User: The target is a DUF600 family protein from Eubacteriales: MIFEDAFTEKQSEIISMFLEVIGDNVDTIYVFIQSDEWSAMETCAFGVKGSILGNLEAGISDKDILEIFDVIEDEIIPELEDICKEYDMPMPQEFRYVYNVASGAFDSNYRYGEELSALEDYNSGIEAQKWIDSFKV

The starting minibinder is: MVDNYFFISVRDPEGKKAKVIPVKPSEFSGSFLDKLEEFAKEVFSDDEFEKIMKRLIKEAEEAIEYLKKQ

Structure prediction before any mutation:
């Protein structure tokens, strides 16, 4: 198995967890993850008929969302770090996912520590909200 | 405003998850910042604590303020 296969298989588990909790009304899943040596932040949003909604407005319980984030922090991120270390590859410090439910299209984008540390005003919460807002009409 | 859940964790010096702080903009309060400060002081040295806490508090305040304007 090559690095790209191991890495993408692991990150697709994140989308699979969201697919288990969304209703038929959700057409798009947005996931933002920032993780570094000091802290981590995850958030998400849901596309519904041209609007981008939080979990409650999209019909998804807080409990389900918090359980998904727990798994990301406790299992997925450490496993991605282990894969990166095993293959001698850099671990991304920022992940941006867009998943289209009907088509199955999965768009992933990464930024790395050197990029982020060069930004004097980086704020993961603001970056996530700006990114989510960029998809609004 | 989209009231998205922000799932914030603070890590110990060995890189392990030490504290999880789930935050919604609608539920944010000053007591969360106080508790984050107390926790980080238990985990980090005085020099590391000052740097990390200043950063995390500033980031949380700015992010919440931004989200409430949206």
């Amino acid at each position: 198995m090559i690095f790209e296969d191991a890495f993408t298989e692991k990150q697709s588990e994140i989308i699979s967890m969201f697919l288990e909790v969304i209703g038929d009304n959700v057409d798009t899943i947005y996931v933002f993850i920032q993780s570094d040596e000091w802290s981590a932040m995850e958030t998400c949003a849901f596309g519904v008929k041209g609007s981008i909604l939080g979990n409650l407005e999209a019909g998804i319980s807080d409990k389900d969302i918090l359980e998904i984030f727990d798994v990301i922090e406790d299992e997925i991120i450490p496993e991605l770090e282990d894969i990166c270390k095993e293959y001698d590859m850099p671990m991304p410090q920022e992940f941006r996912y867009v998943y289209n439910v009907a088509s199955g299209a999965f768009d992933s984008n990464y930024r790395y520590g050197e990029e982020l540390s060069a930004l004097e005003d980086y704020n993961s919460g603001i970056e996530a909200q700006k990114w989510i807002d960029s998809f609004k009409v | 405003m989209v009231d998205n859940y922000f799932f914030i964790s603070v890590r110990d010096p060995e890189g392990k998850k030490a504290k999880v702080i789930p935050v919604k903009p609608s539920e944010f309060s000053g007591s969360f910042l106080d508790k984050l400060e107390e926790f980080a002081k238990e985990v980090f040295s005085d020099d590391e604590f000052e740097k990390i806490m200043k950063r995390l508090i500033k980031e949380a305040e700015e992010a919440i303020e931004y989200l409430k304007k949206q």

Where do they meet?

Reply: The binder's first strand pairs with the target's backbone at Trp38, Ala40 and Glu42. Binder Phe7 reaches target Leu66 and Phe69, while the binder's second helix lies along target Gly125 to Asp133. Every structure and outcome here is a prediction, not a laboratory measurement. Each trial swaps binder residues in the baseline, the best design so far.

User: Hypothetically, would tyrosine in place of both Phe6 and Glu62, with methionine in place of Tyr66, make binding worse or better?

Reply: Worse, by prediction. Phe6 rests against target Met41, Thr43 and Gly125, Tyr66 hydrogen-bonds to target Asp133, and Glu62 is peripheral. The variant cannot be placed reliably, so no single swap takes the blame.

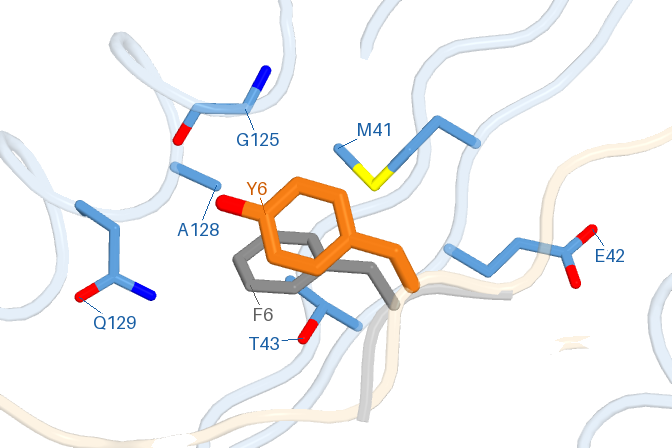
Tyrosine (orange) in place of binder Phe6 (gray), with target residues including Met41, Thr43 and Gly125 in blue. Only one of the repeated predictions is pictured each time, with dashes for its possible hydrogen bonds; the text counts only contacts that most of the models share.

User: Would tyrosine in place of Phe7, lysine in place of Arg11 and leucine in place of Phe44 likely compromise the hold?

Reply: Unlikely; the predicted hold stays about the same, and the baseline stands. Tyr7 still meets target Leu66 and Phe69, Lys11 keeps the salt bridge to target Glu73, and Leu44 still touches target Trp38.

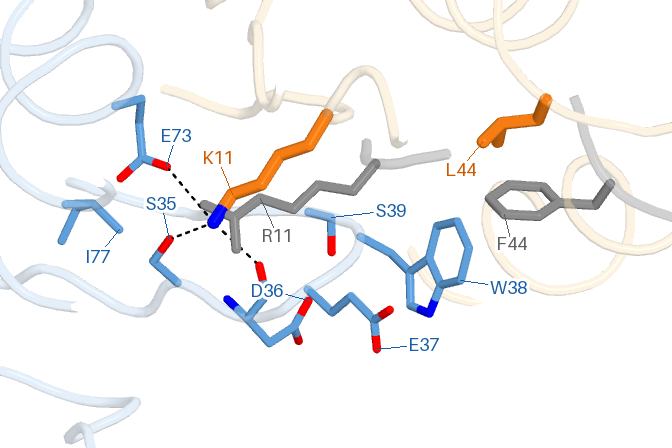
Lysine and leucine in place of binder Arg11 and Phe44, near target Trp38 and Glu73.

User: Say what tryptophan in place of Val10 and glutamate in place of Leu56 do to the interaction.

Reply: They loosen the predicted interaction, leaving no dependable pose. Both original residues only graze the target, around Ser39, so added bulk or charge may disturb the binder's own packing.

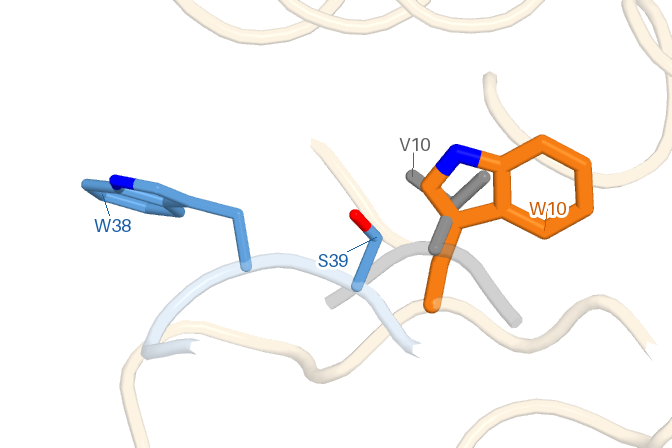
Tryptophan in place of binder Val10, near target Trp38 and Ser39.

User: If phenylalanine in place of Ala63 were adopted, would it be worth keeping?

Reply: Yes, predicted binding improves greatly, and this becomes the baseline. Alanine sits against target Gly125, whereas the ring also reaches Ile126. Glycine has no side chain, so it probably leaves room on the target helix that the ring fills.

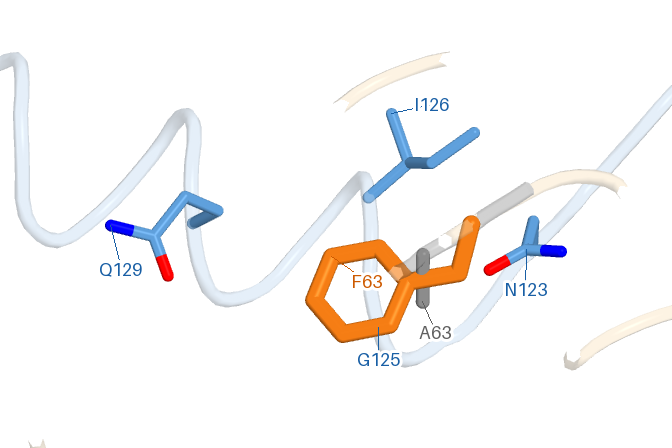
Phenylalanine in place of binder Ala63, near target Gly125 and Ile126.

User: Is it true that methionine in place of Phe7 would leave binding unaffected?

Reply: Yes, essentially unaffected in the prediction, so Phe7 stays. Methionine keeps the backbone bond to target Glu42 and contact with Phe69, trading Ile65 and Leu66 for Asp70 and Glu73. A flexible nonpolar chain seems an adequate substitute.

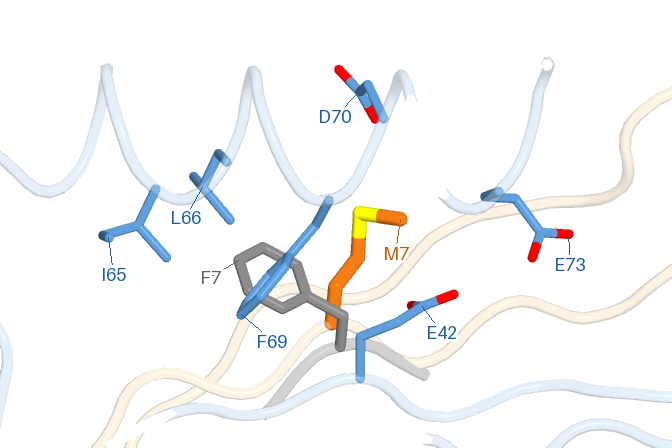
Methionine in place of binder Phe7, near target Leu66, Phe69 and Asp70.

User: Would leucine in place of Tyr5 make binding worse or better?

Reply: Worse, as modelled. Leucine keeps the backbone bond to target Thr43 but loses tyrosine's hydrogen bond to Asp62 and contact with Leu66, losses that may go uncompensated here.

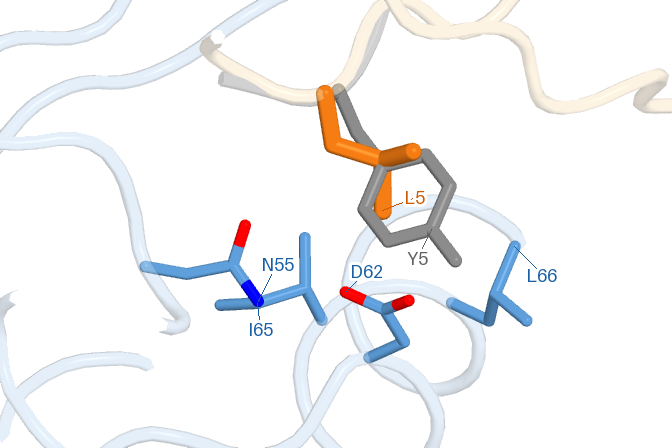
Leucine in place of binder Tyr5, near target Asp62 and Leu66.

User: Would histidine in place of Val2, glutamate in place of Phe7 and aspartate in place of Tyr66 compromise the hold?

Reply: Yes, severely by prediction, with no reliable pose. All three originals touch nonpolar target residues, including Ile52, Phe69 and Ile126 respectively. Polar or charged replacements probably suit those patches poorly.

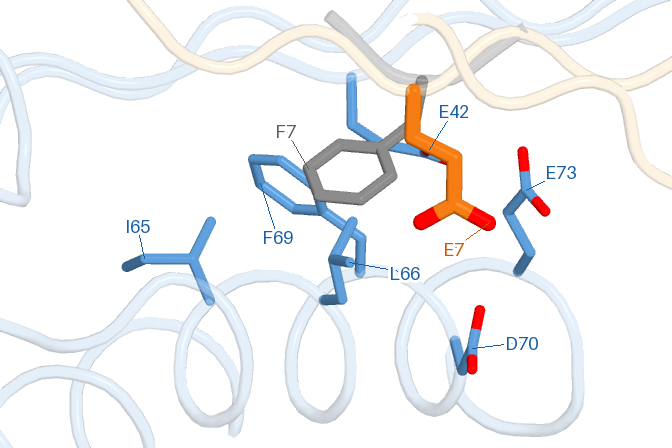
Glutamate in place of binder Phe7, near target Glu42, Leu66 and Phe69.

User: Say what histidine in place of Tyr5 and asparagine in place of Ser9 do.

Reply: They loosen the computed interaction. His5 keeps the hydrogen bond to target Asp62 but loses Ile65, while Asn9 retains serine's contacts. Preserving that hydrogen bond is apparently not enough, though either swap could be responsible.

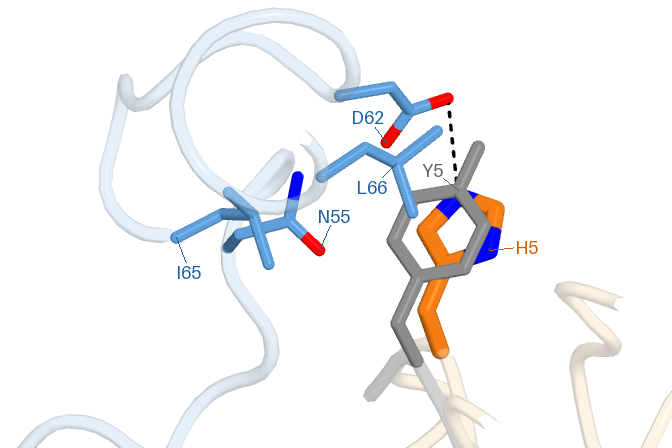
Histidine in place of binder Tyr5, near target Asp62 and Ile65.

User: Would glutamine in place of Phe7, asparagine in place of Ala18 and valine in place of Tyr66 be worth keeping?

Reply: No, predicted binding declines sharply. Gln7 gains a hydrogen bond to target Asp70 but loses Ile65 and Leu66. Val66 keeps target Ile126 without reaching Gln129 or Lys130, and position 18 stays marginal. Thinner packing at two patches is a plausible cause.

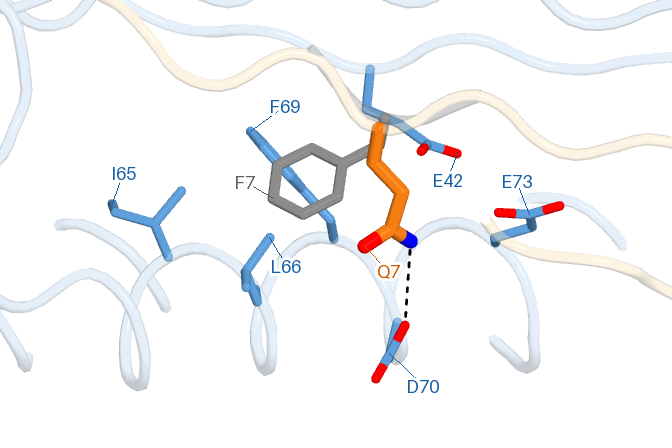
Glutamine in place of binder Phe7, near target Phe69 and Asp70.

User: Is it true that valine in place of Ser9, asparagine in place of Val10 and glutamine in place of Phe63 would leave binding unaffected?

Reply: No, expected binding drops steeply, and the pose becomes uncertain. These swaps remove the ring over target Gly125 and Ile126 and alter the strand beside target Ala40; either change could matter.

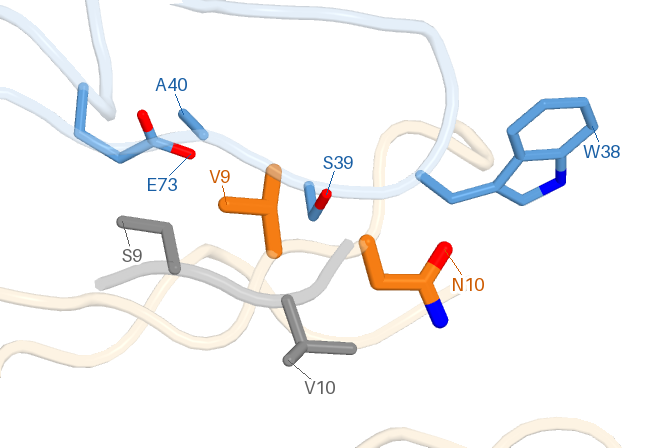
Valine and asparagine in place of binder Ser9 and Val10, overlaid on the earlier pose near target Ser39 and Ala40.

User: Hypothetically, would glutamine in place of Met1 make binding worse or better?

Reply: Worse, by prediction. Methionine has no lasting target contact, and glutamine only brushes target Gln129, Asp133 and Lys136. The contacts do not explain this.

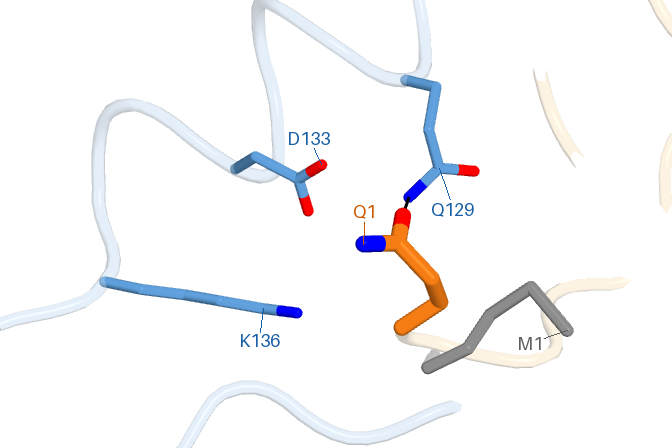
Glutamine in place of binder Met1, near target Gln129, Asp133 and Lys136.

User: Would tyrosine in place of Phe7, alone, compromise the hold?

Reply: Yes, the predicted hold weakens. The ring keeps the same target partners, Glu42, Ile65, Leu66 and Phe69, so contacts offer no clear reason. The earlier neutral trial containing Tyr7 involves other swaps and another baseline.

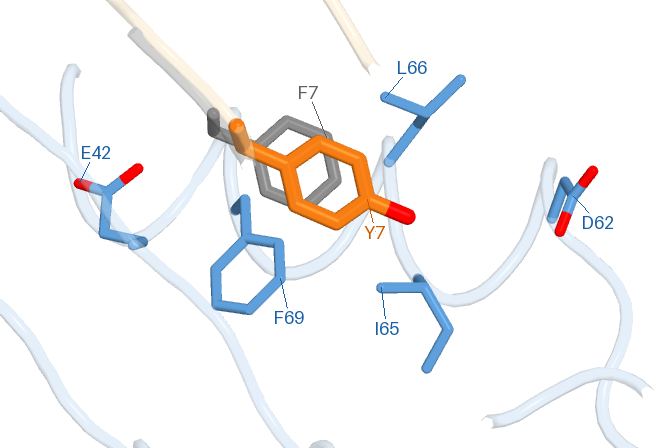
Tyrosine in place of binder Phe7, near target Ile65, Leu66 and Phe69.

User: Say what tyrosine in place of Arg11 and leucine in place of Ile52 do.

Reply: They loosen the modelled interaction. Tyr11 loses arginine's hydrogen bonds to target Ser35 and Asp36, and the Glu73 salt bridge becomes a hydrogen bond. Leu52 still meets target Trp38. Losing positive charge beside acidic residues may matter, though this pair cannot establish it.

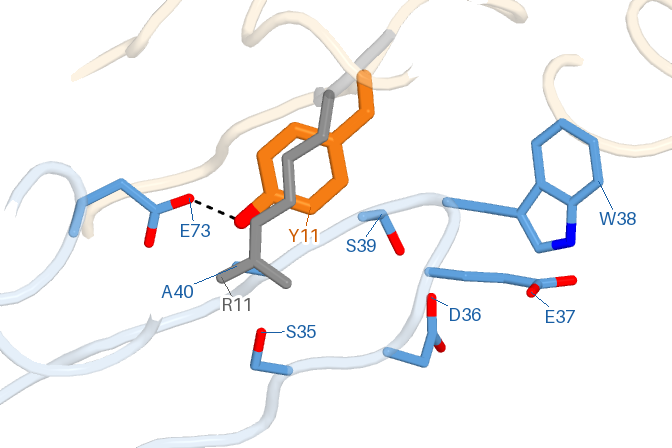
Tyrosine in place of binder Arg11, near target Ser35, Asp36 and Glu73.

User: If leucine in place of Val2 and serine in place of Phe63 were adopted, would they be worth keeping?

Reply: No, predicted binding declines greatly, with no trustworthy pose. Val2 lies against target Ile52 and Leu53, and Phe63 against Gly125 and Ile126. Both trials removing this ring fare badly, consistent with its value, although neither removes it alone.

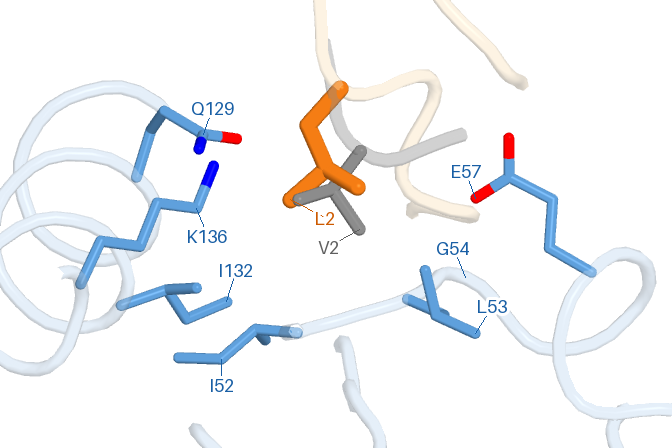
Leucine in place of binder Val2, near target Ile52 and Leu53.

User: Is it true that lysine in place of Arg11, alone, would leave binding unaffected?

Reply: No, computed binding drops. Lysine keeps arginine's bonds to target Ser35, Asp36, Trp38 and Glu73, so local contacts do not explain it. Elsewhere, binder Lys24 loses its salt bridge to target Asp62, which may contribute.

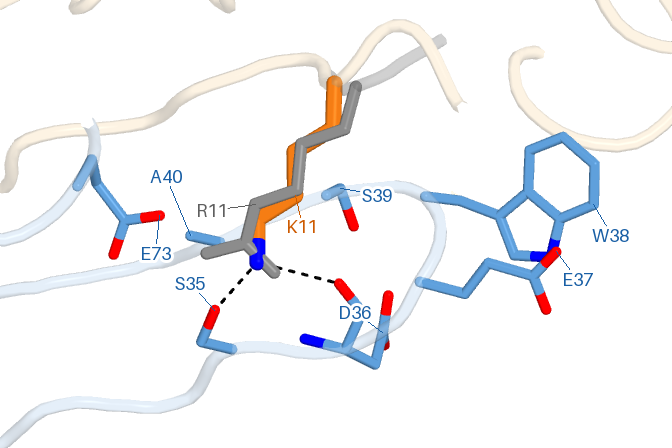
Lysine in place of binder Arg11, near target Asp36, Trp38 and Glu73.

User: Would isoleucine in place of Val2 make binding worse or better?

Reply: Neither, by prediction, so Val2 stays. Isoleucine keeps target Ile52 and exchanges Leu53 for Lys136, apparently an even trade for a similar branched side chain.

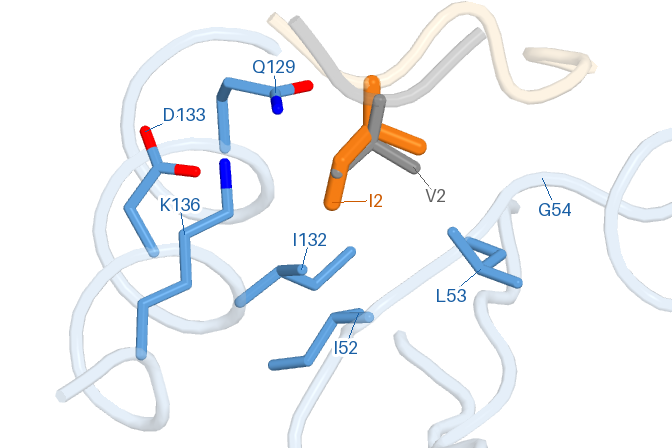
Isoleucine in place of binder Val2, near target Ile52, Leu53 and Lys136.

User: Would leucine in place of Tyr5 and histidine in place of Phe6 compromise the hold?

Reply: Unlikely; the predicted hold tightens, and both join the baseline. Leu5 loses the hydrogen bond to target Asp62 but touches Ile65 and Leu66. His6 keeps a ring against target Met41 and Thr43 and adds a hydrogen bond to Gln129. Since Leu5 alone fares worse, His6 makes the difference in this pairing, perhaps through that bond.

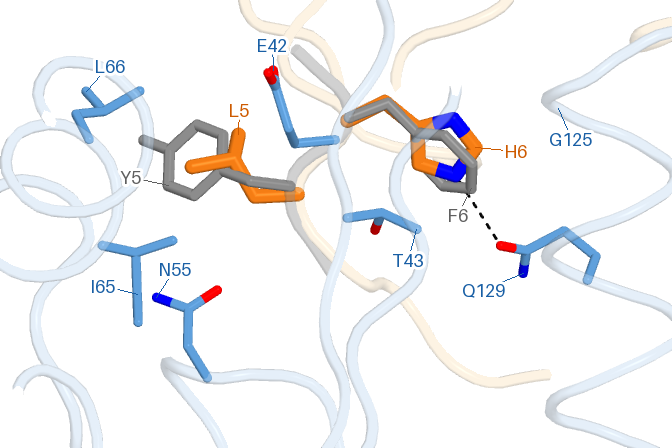
Leucine and histidine in place of binder Tyr5 and Phe6, near target Thr43, Ile65 and Gln129.

User: Say what glutamine in place of Met1, leucine in place of Phe32 and tyrosine in place of Phe44 do.

Reply: They tighten the predicted interaction, and all three enter the baseline. Tyr44 settles against target Trp38, whereas Phe44 has no steady contact in the preceding baseline. Neither Gln1 nor Leu32 steadily touches the target. The aromatic contact may help, but so might changes within the binder.

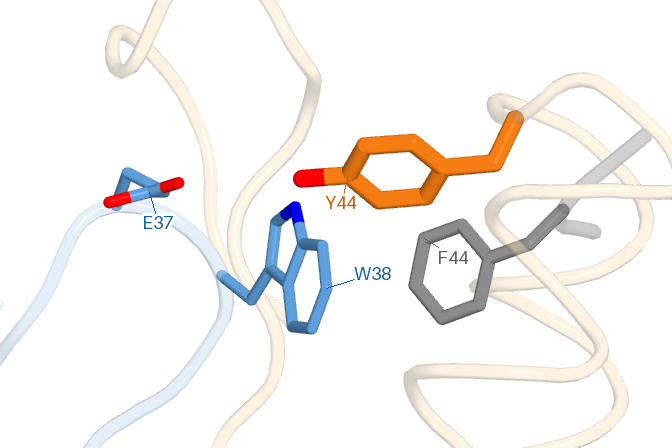
Tyrosine in place of binder Phe44, near target Glu37 and Trp38, with the old binder overlaid on the new pose.

User: Would alanine in place of Asn4, leucine in place of Phe7 and threonine in place of Ser9 be worth keeping?

Reply: No, expected binding declines. Ala4 loses hydrogen bonds to target Thr43 and Gln129, Leu7 keeps target Phe69 but loses Ile65 and Leu66, and Thr9 preserves strand pairing. Binder His6 also loses its bond to target Gln129, so several losses may contribute.

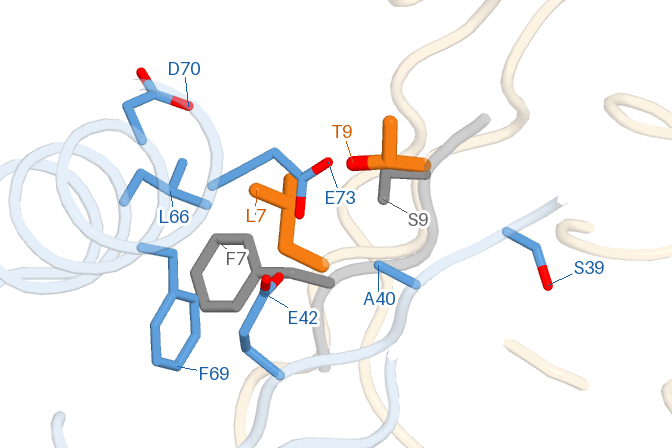
Leucine and threonine in place of binder Phe7 and Ser9, near target Ala40, Phe69 and Glu73.

User: Which design is best overall?

Reply: The one carrying Gln1, Leu5, His6, Leu32, Tyr44 and Phe63, which has a confidently modelled interface and is predicted to bind far better than the start: QVDNLHFISVRDPEGKKAKVIPVKPSEFSGSLLDKLEEFAKEVYSDDEFEKIMKRLIKEAEEFIEYLKKQ

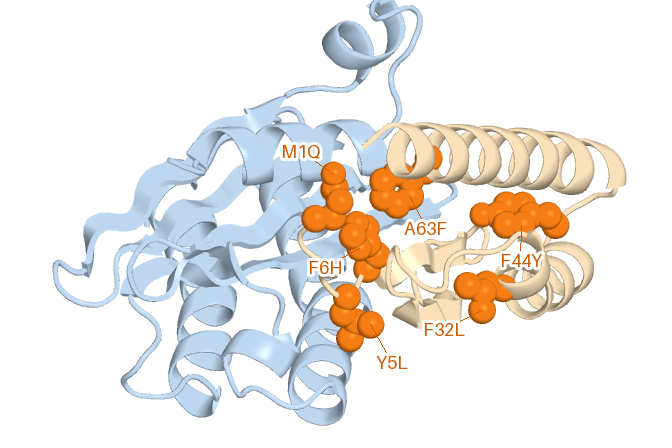
The final complex, with the target pale blue, the binder pale orange and side chains differing from the start as orange spheres.

User: What does this target want from a binder?

Reply: The predictions favor a strand pairing through binder positions 7, 9 and 11 with target Glu42, Ala40 and Trp38. Position 7 suits phenylalanine or methionine against target Phe69, and position 11 suits arginine near target Asp36 and Glu73. The clearest single gain is phenylalanine at 63, covering target Gly125 and Ile126, with binder Tyr66 extending that patch.

They also favor histidine at 6, bonding to target Gln129, when paired with leucine at 5. In the best design, binder Asn4 bonds to target Thr43 and Gln129, and binder Tyr44 and Ile52 meet target Trp38, though their separate contributions are unresolved.

They disfavor tyrosine at 7 or lysine at 11 as lone swaps, and combinations putting small or polar side chains at 7, 63 or 66. Context matters, since Leu5 and Gln1 each lower predicted binding alone yet belong to the best design.